# Mutational analysis of a nanobody designed against a gastrotropin-like protein

The target was a gastrotropin-like protein from Osmerus, or possibly one domain of it.

Target sequence: MFKGTYEVESVEKRDEFWEALGSGKPETMEKVTELSQTGMEITWTRPEGPRNWTNKFTIGKECELTTRRGLIFKAIPAYMMGTLIVQFPAFLFTAQIVEGKLIETYTVPGEKGVTMKKVSIQI

Starting nanobody, numbered sequentially along the chain: QVQLQESGGGLVQAGGSLRLSCAVSGIDTHRFSIYWYRQAPGKQRELVAIILGGGITMYADSAKGRFTISRDNTKNTVYLQMDNLKPEDTAVYYCNALVGFAAYWGQGTQVTVSS

This is the structural model for those sequences.
Amino acid sequence: MFKGTYEVESVEKRDEFWEALGSGKPETMEKVTELSQTGMEITWTRPEGPRNWTNKFTIGKECELTTRRGLIFKAIPAYMMGTLIVQFPAFLFTAQIVEGKLIETYTVPGEKGVTMKKVSIQI
Amino acid sequence: QVQLQESGGGLVQAGGSLRLSCAVSGIDTHRFSIYWYRQAPGKQRELVAIILGGGITMYADSAKGRFTISRDNTKNTVYLQMDNLKPEDTAVYYCNALVGFAAYWGQGTQVTVSS
Repeated sequence: MFKGTYEVESVEKRDEFWEALGSGKPETMEKVTELSQTGMEITWTRPEGPRNWTNKFTIGKECELTTRRGLIFKAIPAYMMGTLIVQFPAFLFTAQIVEGKLIETYTVPGEKGVTMKKVSIQI
Repeated sequence: QVQLQESGGGLVQAGGSLRLSCAVSGIDTHRFSIYWYRQAPGKQRELVAIILGGGITMYADSAKGRFTISRDNTKNTVYLQMDNLKPEDTAVYYCNALVGFAAYWGQGTQVTVSS
């Protein structure tokens, strides 16, 4: 169940991830992630300074999502073995809730690929 | 352009096995996740198995222990090995990839399991 407000505890390979994407690293660190879930519908909100990066989607259904920069893409979010999986245009996103912690991974594929791991504690 | 083509479906008795293939062109399967879905008559399409771009595999509860997803990089093909088949596994099976800003689907292959 992806519900609650989570505050960042740690991030592994943040700089490497943004470098691998080839885009500018955000100046401010993401501090809080806000999640709500009703049935198979999830709202995932990431603060981006003065604005939020919000995606609302339904597990198992084709949905229109947005990238951090606002580009629209199609995804079919999946949930298997306790893991939420969403394929973004430039990286693979996964998320789990383990003992009250939100664990997110963002993986750029390939030989020069990298996985950023973000661990957040429910507050 | 990205294309996916399923094959290997057919009629099999309960307890039998089939191996489905998803031949992929236009992308390297080891860089992208490949999904197997199925759809039985009158039911919603359901996710059965995933192989992630890094090779991690995941399965629905209905498939766990009986189905195995795998990849042959030399043929750019993803397989779904289905063992101990049951009549409730009867469905059209589809492979799917999400690449860039679009979803790509194969045409489907029919699997029919008789009692």

No experiments were used, and all structures and binding effects are computational predictions.

Step 1. Scoring S33H suggested far poorer binding to the target. In the starting nanobody, S33 of CDR1 lightly touched target residues Q87 and L92. With histidine there, the complex could not be modelled reliably, perhaps because the ring needed more room than the site offered. The starting sequence remained the template, the best design so far and the basis for the next mutation.

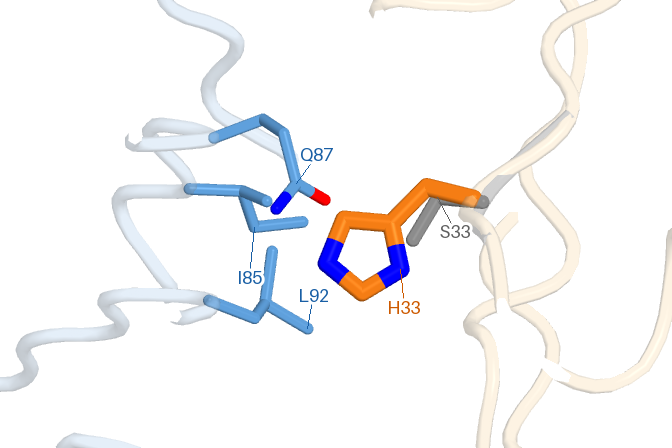
S33H laid onto the template's pose near target I85, Q87 and L92, with the old side chain gray, the new one orange and target residues blue. Here and below, any dashes link polar atoms that lie close in one sampled model; the text goes by what most predictions agree on, which may be fewer bonds.

Step 2. L98D gave a binder predicted to be about on par with the template. L98, in CDR3, had packed against target A75, I76 and Q87. Aspartate kept the Q87 contact and formed a hydrogen bond to the backbone of I76. Elsewhere, nanobody R31 gained packing on target P109, while nanobody F101 lost its packing on L71 and F73. The gains and losses may have cancelled, and the mutation was not kept.

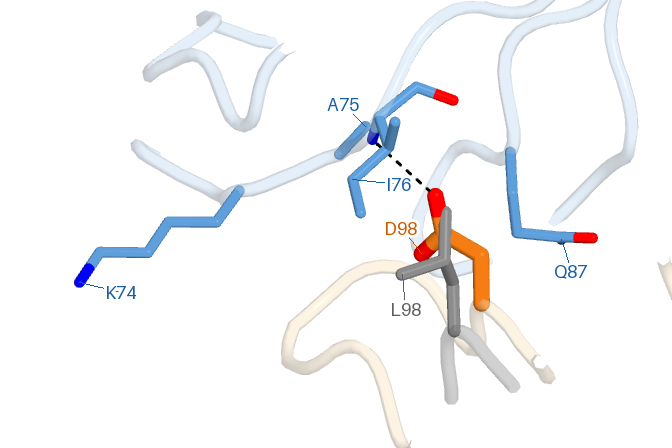
L98D beside target K74, A75, I76 and Q87.

Step 3. The sequence containing F101M was predicted to bind much more loosely. F101, in CDR3, had rested on a hydrophobic patch formed by target L71, F73 and P89, whereas the methionine variant had no dependable pose. Methionine is also nonpolar, but its flexible chain probably could not replace a flat, rigid ring. The template kept F101.

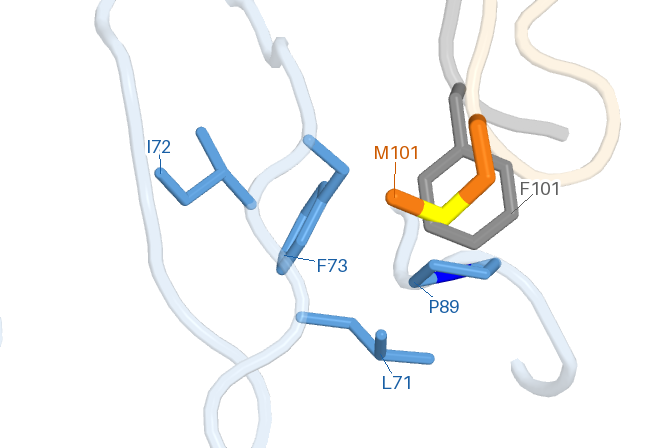
F101M with target L71, I72, F73 and P89.

Step 4. The F101S variant's computed grip on the target was far looser than the template's, and its placement was uncertain. Serine is small and polar, so it would be expected to leave target L71, F73 and P89 largely uncovered. The mutation was discarded.

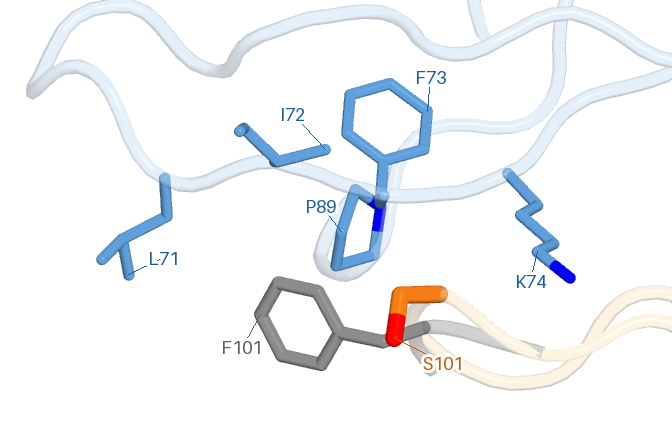
F101S superimposed on the template's pose near target L71, F73 and P89.

Step 5. Scoring Y35A suggested much poorer binding. Y35, in CDR1, had only grazed target A78, I85 and Q87, yet no reliable complex emerged with alanine. Such light contacts did not account for so large a loss. The ring may have filled space between the proteins or supported neighbouring nanobody side chains. Y35 was retained.

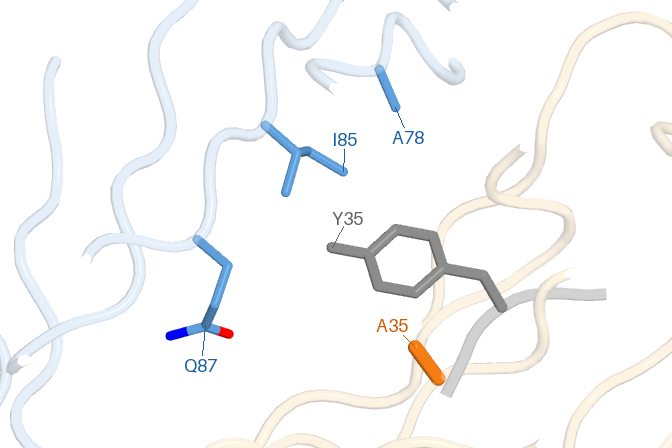
Y35A with target A78, I85 and Q87.

Step 6. F101I was predicted to leave the binder far looser than the template, with no well-defined binding position. Isoleucine is strongly hydrophobic, but it is shorter than phenylalanine and branches close to the backbone. Its rejection, like that of methionine, implied that the patch at target L71, F73 and P89 required a particular shape as well as a nonpolar surface.

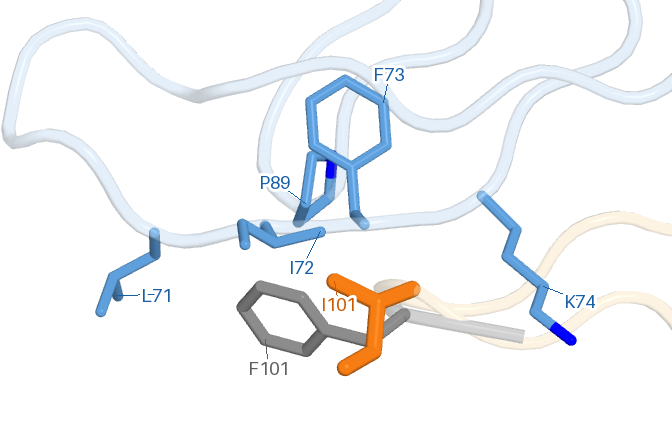
F101I overlaid on the template's pose beside target L71, F73 and P89.

Step 7. The sequence containing L52M bound far more loosely in the prediction. L52, in CDR2, had packed against target I85 and L92, and the methionine variant could not be placed with confidence. The two side chains are similar in volume, which suggested that the compact, branched end of leucine mattered. The template was unchanged.

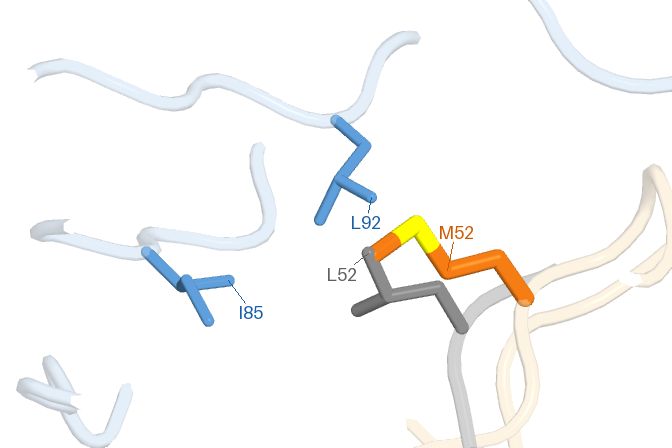
L52M next to target I85 and L92.

Step 8. The L52Y variant's predicted grip was also much looser, and again no trustworthy pose was found. Tyrosine put a long aromatic side chain with a polar tip where leucine had met the aliphatic target residues I85 and L92. It may have been too large for that space, and it was not adopted.

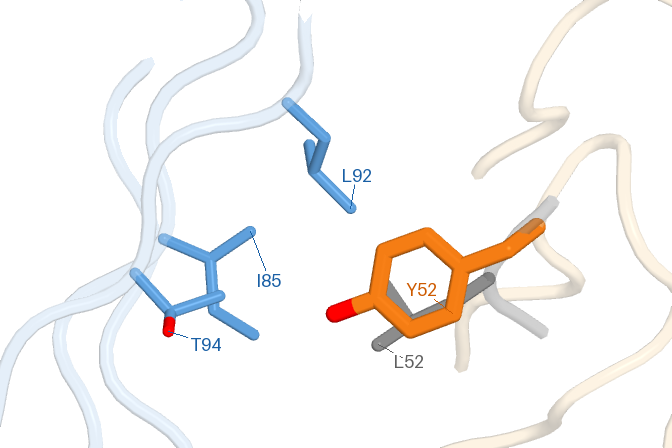
L52Y with target I85, L92 and T94.

Step 9. Scoring F101D suggested far poorer binding, and the orientation of the nanobody was unresolved. Aspartate removed the ring and would have brought a negative charge against target L71, F73 and P89. These side chains offer nothing to compensate a carboxylate for the loss of surrounding water, which probably added to the penalty. F101 stayed in place.

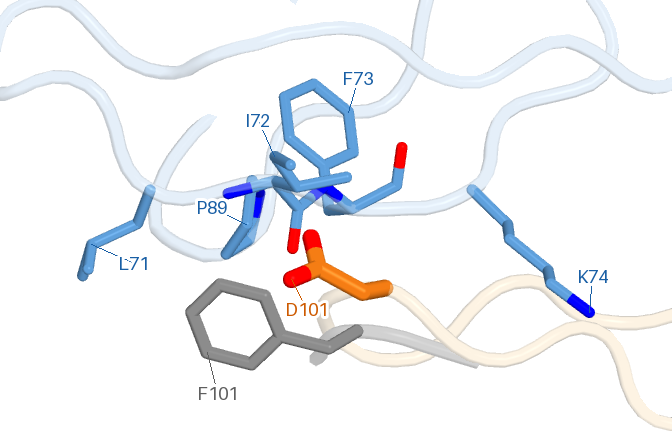
F101D laid onto the template's pose near target L71, F73 and P89.

Step 10. F101W yielded a binder expected to be far looser than the template, without a credible model of the complex. Tryptophan preserved aromatic character, so an aromatic ring alone was apparently insufficient. Its larger double ring may not have fitted where phenylalanine lay against target L71, F73 and P89. It too was discarded.

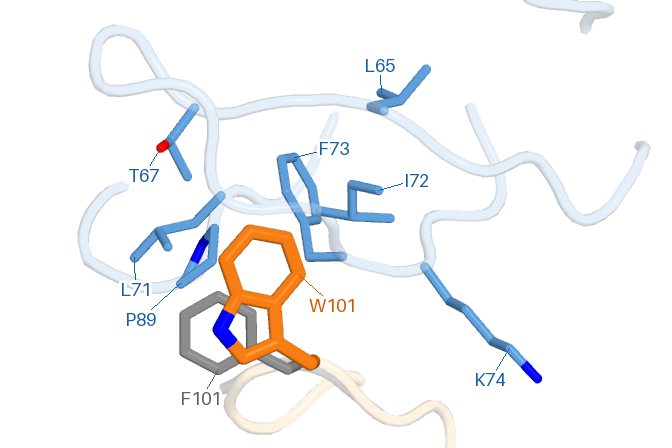
F101W superimposed on the template's pose among target L65, T67, L71, F73 and P89.

Step 11. The sequence containing G53S was predicted to bind much more tightly. G53, in CDR2, had made no consistent contact with the target, whereas serine lightly touched target L92 and P109. These contacts seemed too modest to explain the whole gain. Serine also allows fewer backbone conformations than glycine, and it may have steadied the loop carrying the neighbouring L52. The G53S variant became the template.

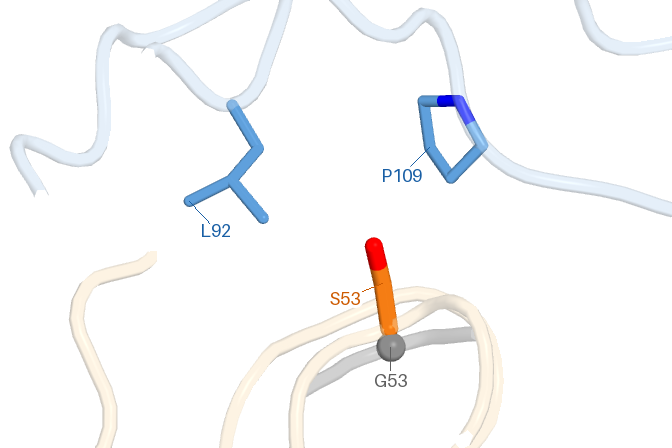
G53S beside target L92 and P109.

Step 12. The S33A variant's modelled grip was far looser than that of the new template. Alanine brushed target Q87 and L92 just as serine had, so the contacts did not explain the loss. Since both histidine and alanine had fared badly, the position may have needed a small side chain bearing a hydroxyl, perhaps to support the local structure. S33 was kept.

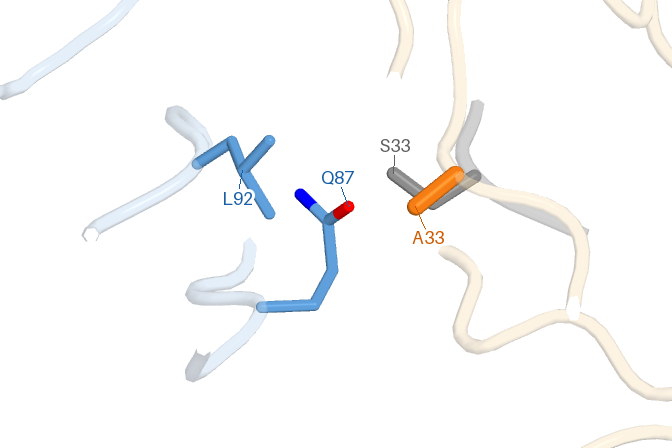
S33A with target Q87 and L92.

Step 13. Scoring N96I suggested poorer binding. At this CDR3 position, asparagine and isoleucine both made only marginal contact with target I76, but the surrounding interface changed. New hydrogen bonds joined nanobody S33 to target Q87, nanobody Y37 to the backbone of target G60, and nanobody W105 to target E62. Meanwhile, W105 lost its packing on target I76, and F101 lost the packing it had on target I72 in this template. The added bonds apparently did not repay the lost nonpolar contact, and N96 was retained.

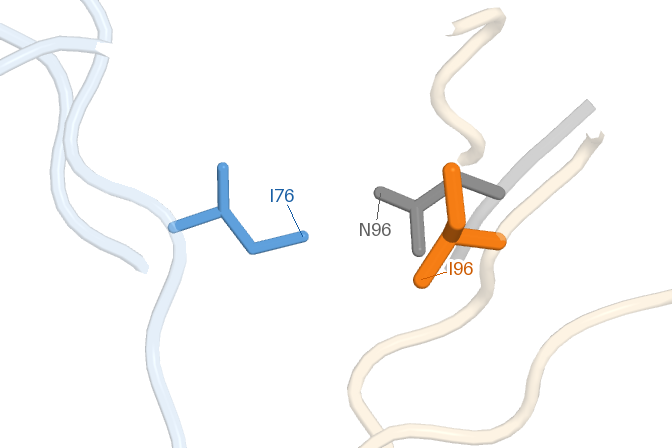
N96I near target I76.

Step 14. A103Y was predicted to make the binder far looser than the template. A103, in CDR3, had lain just within reach of target E62, K74 and I76. Tyrosine packed on A75 and I76 and formed a hydrogen bond to the I76 backbone. However, nanobody L98 lost its packing on I76, and a backbone-to-backbone hydrogen bond between nanobody F101 and target K74 disappeared. The large ring seemed to have made its own contacts by displacing more valuable ones, and the mutation was rejected.

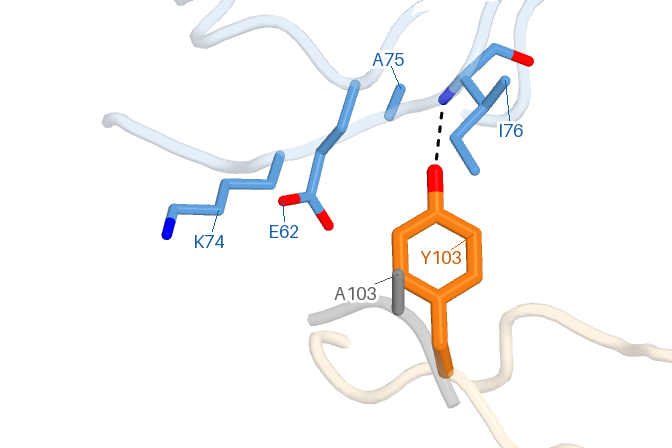
A103Y with target E62, K74, A75 and I76.

Step 15. The sequence containing Y35Q was computed to bind much more loosely. Glutamine made no lasting contact with the target, giving up even the light touch of tyrosine on target A78, I85 and Q87. Together with the alanine result, this suggested that the bulk of the ring mattered and that a flexible polar side chain could not substitute for it. The template kept Y35.

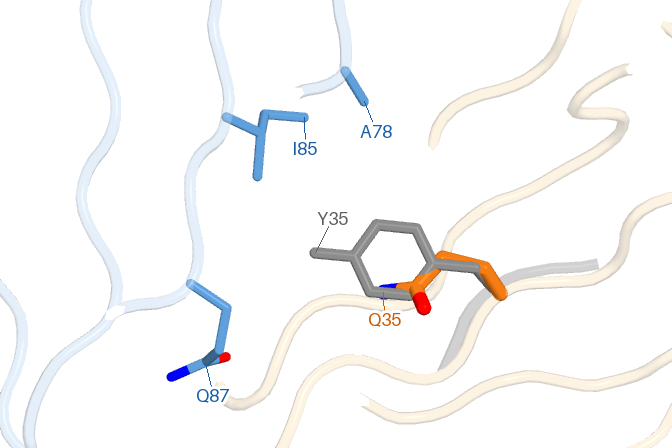
Y35Q near target A78, I85 and Q87.

Step 16. The L52P variant's predicted grip was far looser than the template's, and no reliable pose was obtained. Proline would reach less far toward target I85 and L92, and its constrained backbone may have distorted CDR2. As with methionine and tyrosine, the result pointed to a close fit for leucine, which was retained.

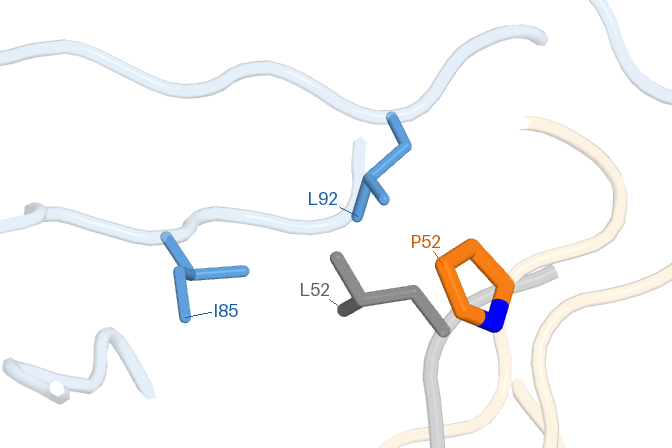
L52P beside target I85 and L92.

Step 17. Scoring F101P suggested much poorer binding, with the nanobody's position left uncertain. In this template, F101 packed on target L71, I72, F73 and P89, and its backbone formed the hydrogen bond with the backbone of K74. Proline removed the aromatic ring and restricted the main chain, so it probably disturbed both kinds of interaction. It was not carried forward.

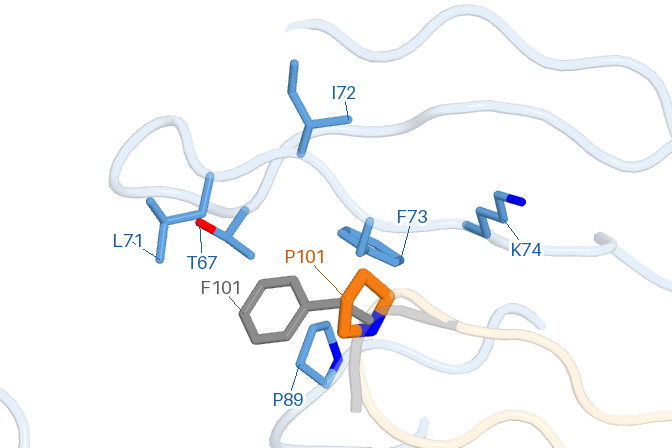
F101P overlaid on the template's pose near target L71, I72, F73, K74 and P89.

Step 18. L98N gave a binder predicted to be tighter than the template. Asparagine preserved leucine's packing on target A75 and Q87 and replaced its packing on I76 with a hydrogen bond to that residue's backbone. Nanobody A103 now packed on I76 and Y35 on target A78, although F101 lost its packing on I72. Aspartate had bonded to the same backbone in step 2 without a net gain. The neutral amide may have been cheaper to bury, but aspartate was tried before G53S was present, so the comparison was indirect. L98N was kept.

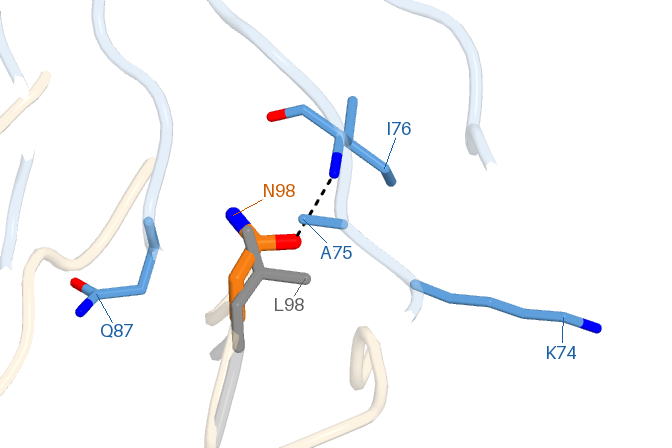
L98N with target K74, A75, I76 and Q87.

The best design overall was G53S/L98N. It was predicted to bind far better than the starting nanobody, and its interface was modelled with confidence.

Final sequence: QVQLQESGGGLVQAGGSLRLSCAVSGIDTHRFSIYWYRQAPGKQRELVAIILSGGITMYADSAKGRFTISRDNTKNTVYLQMDNLKPEDTAVYYCNANVGFAAYWGQGTQVTVSS

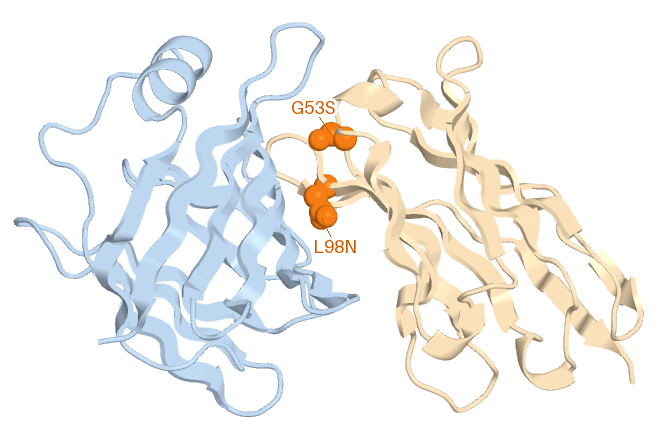
The final complex, with the target pale blue, the nanobody pale orange and the side chains changed by G53S/L98N shown as orange spheres.

The predictions favored a binder that covered the target's hydrophobic surface with closely fitting side chains. Phenylalanine at nanobody position 101 lay on target L71, F73 and P89, and leucine at 52 lay on I85 and L92. Neither accepted any replacement tried. Nanobody L47, I50 and M58 gathered around target M80, with M58 also reaching M81, T83 and I85, while W105 packed on I76 and R31 on P109. These residues contributed contacts but were never varied.

Small, neutral polar residues were favored at two positions: serine at 53, beside target L92 and P109, and asparagine at 98, bonded to the I76 backbone. The backbone bond between nanobody F101 and target K74 also appeared worth preserving. Despite their modest contacts, serine at 33, tyrosine at 35, asparagine at 96 and alanine at 103 were preferred to the alternatives tested.

The predictions argued against reshaping the side chains at 52 and 101, adding bulk at 33 or 103, and removing the hydroxyl at 33 or the ring at 35. They also gave no support to gaining hydrogen bonds at the expense of the nanobody's existing hold on the target strand from L71 to I76.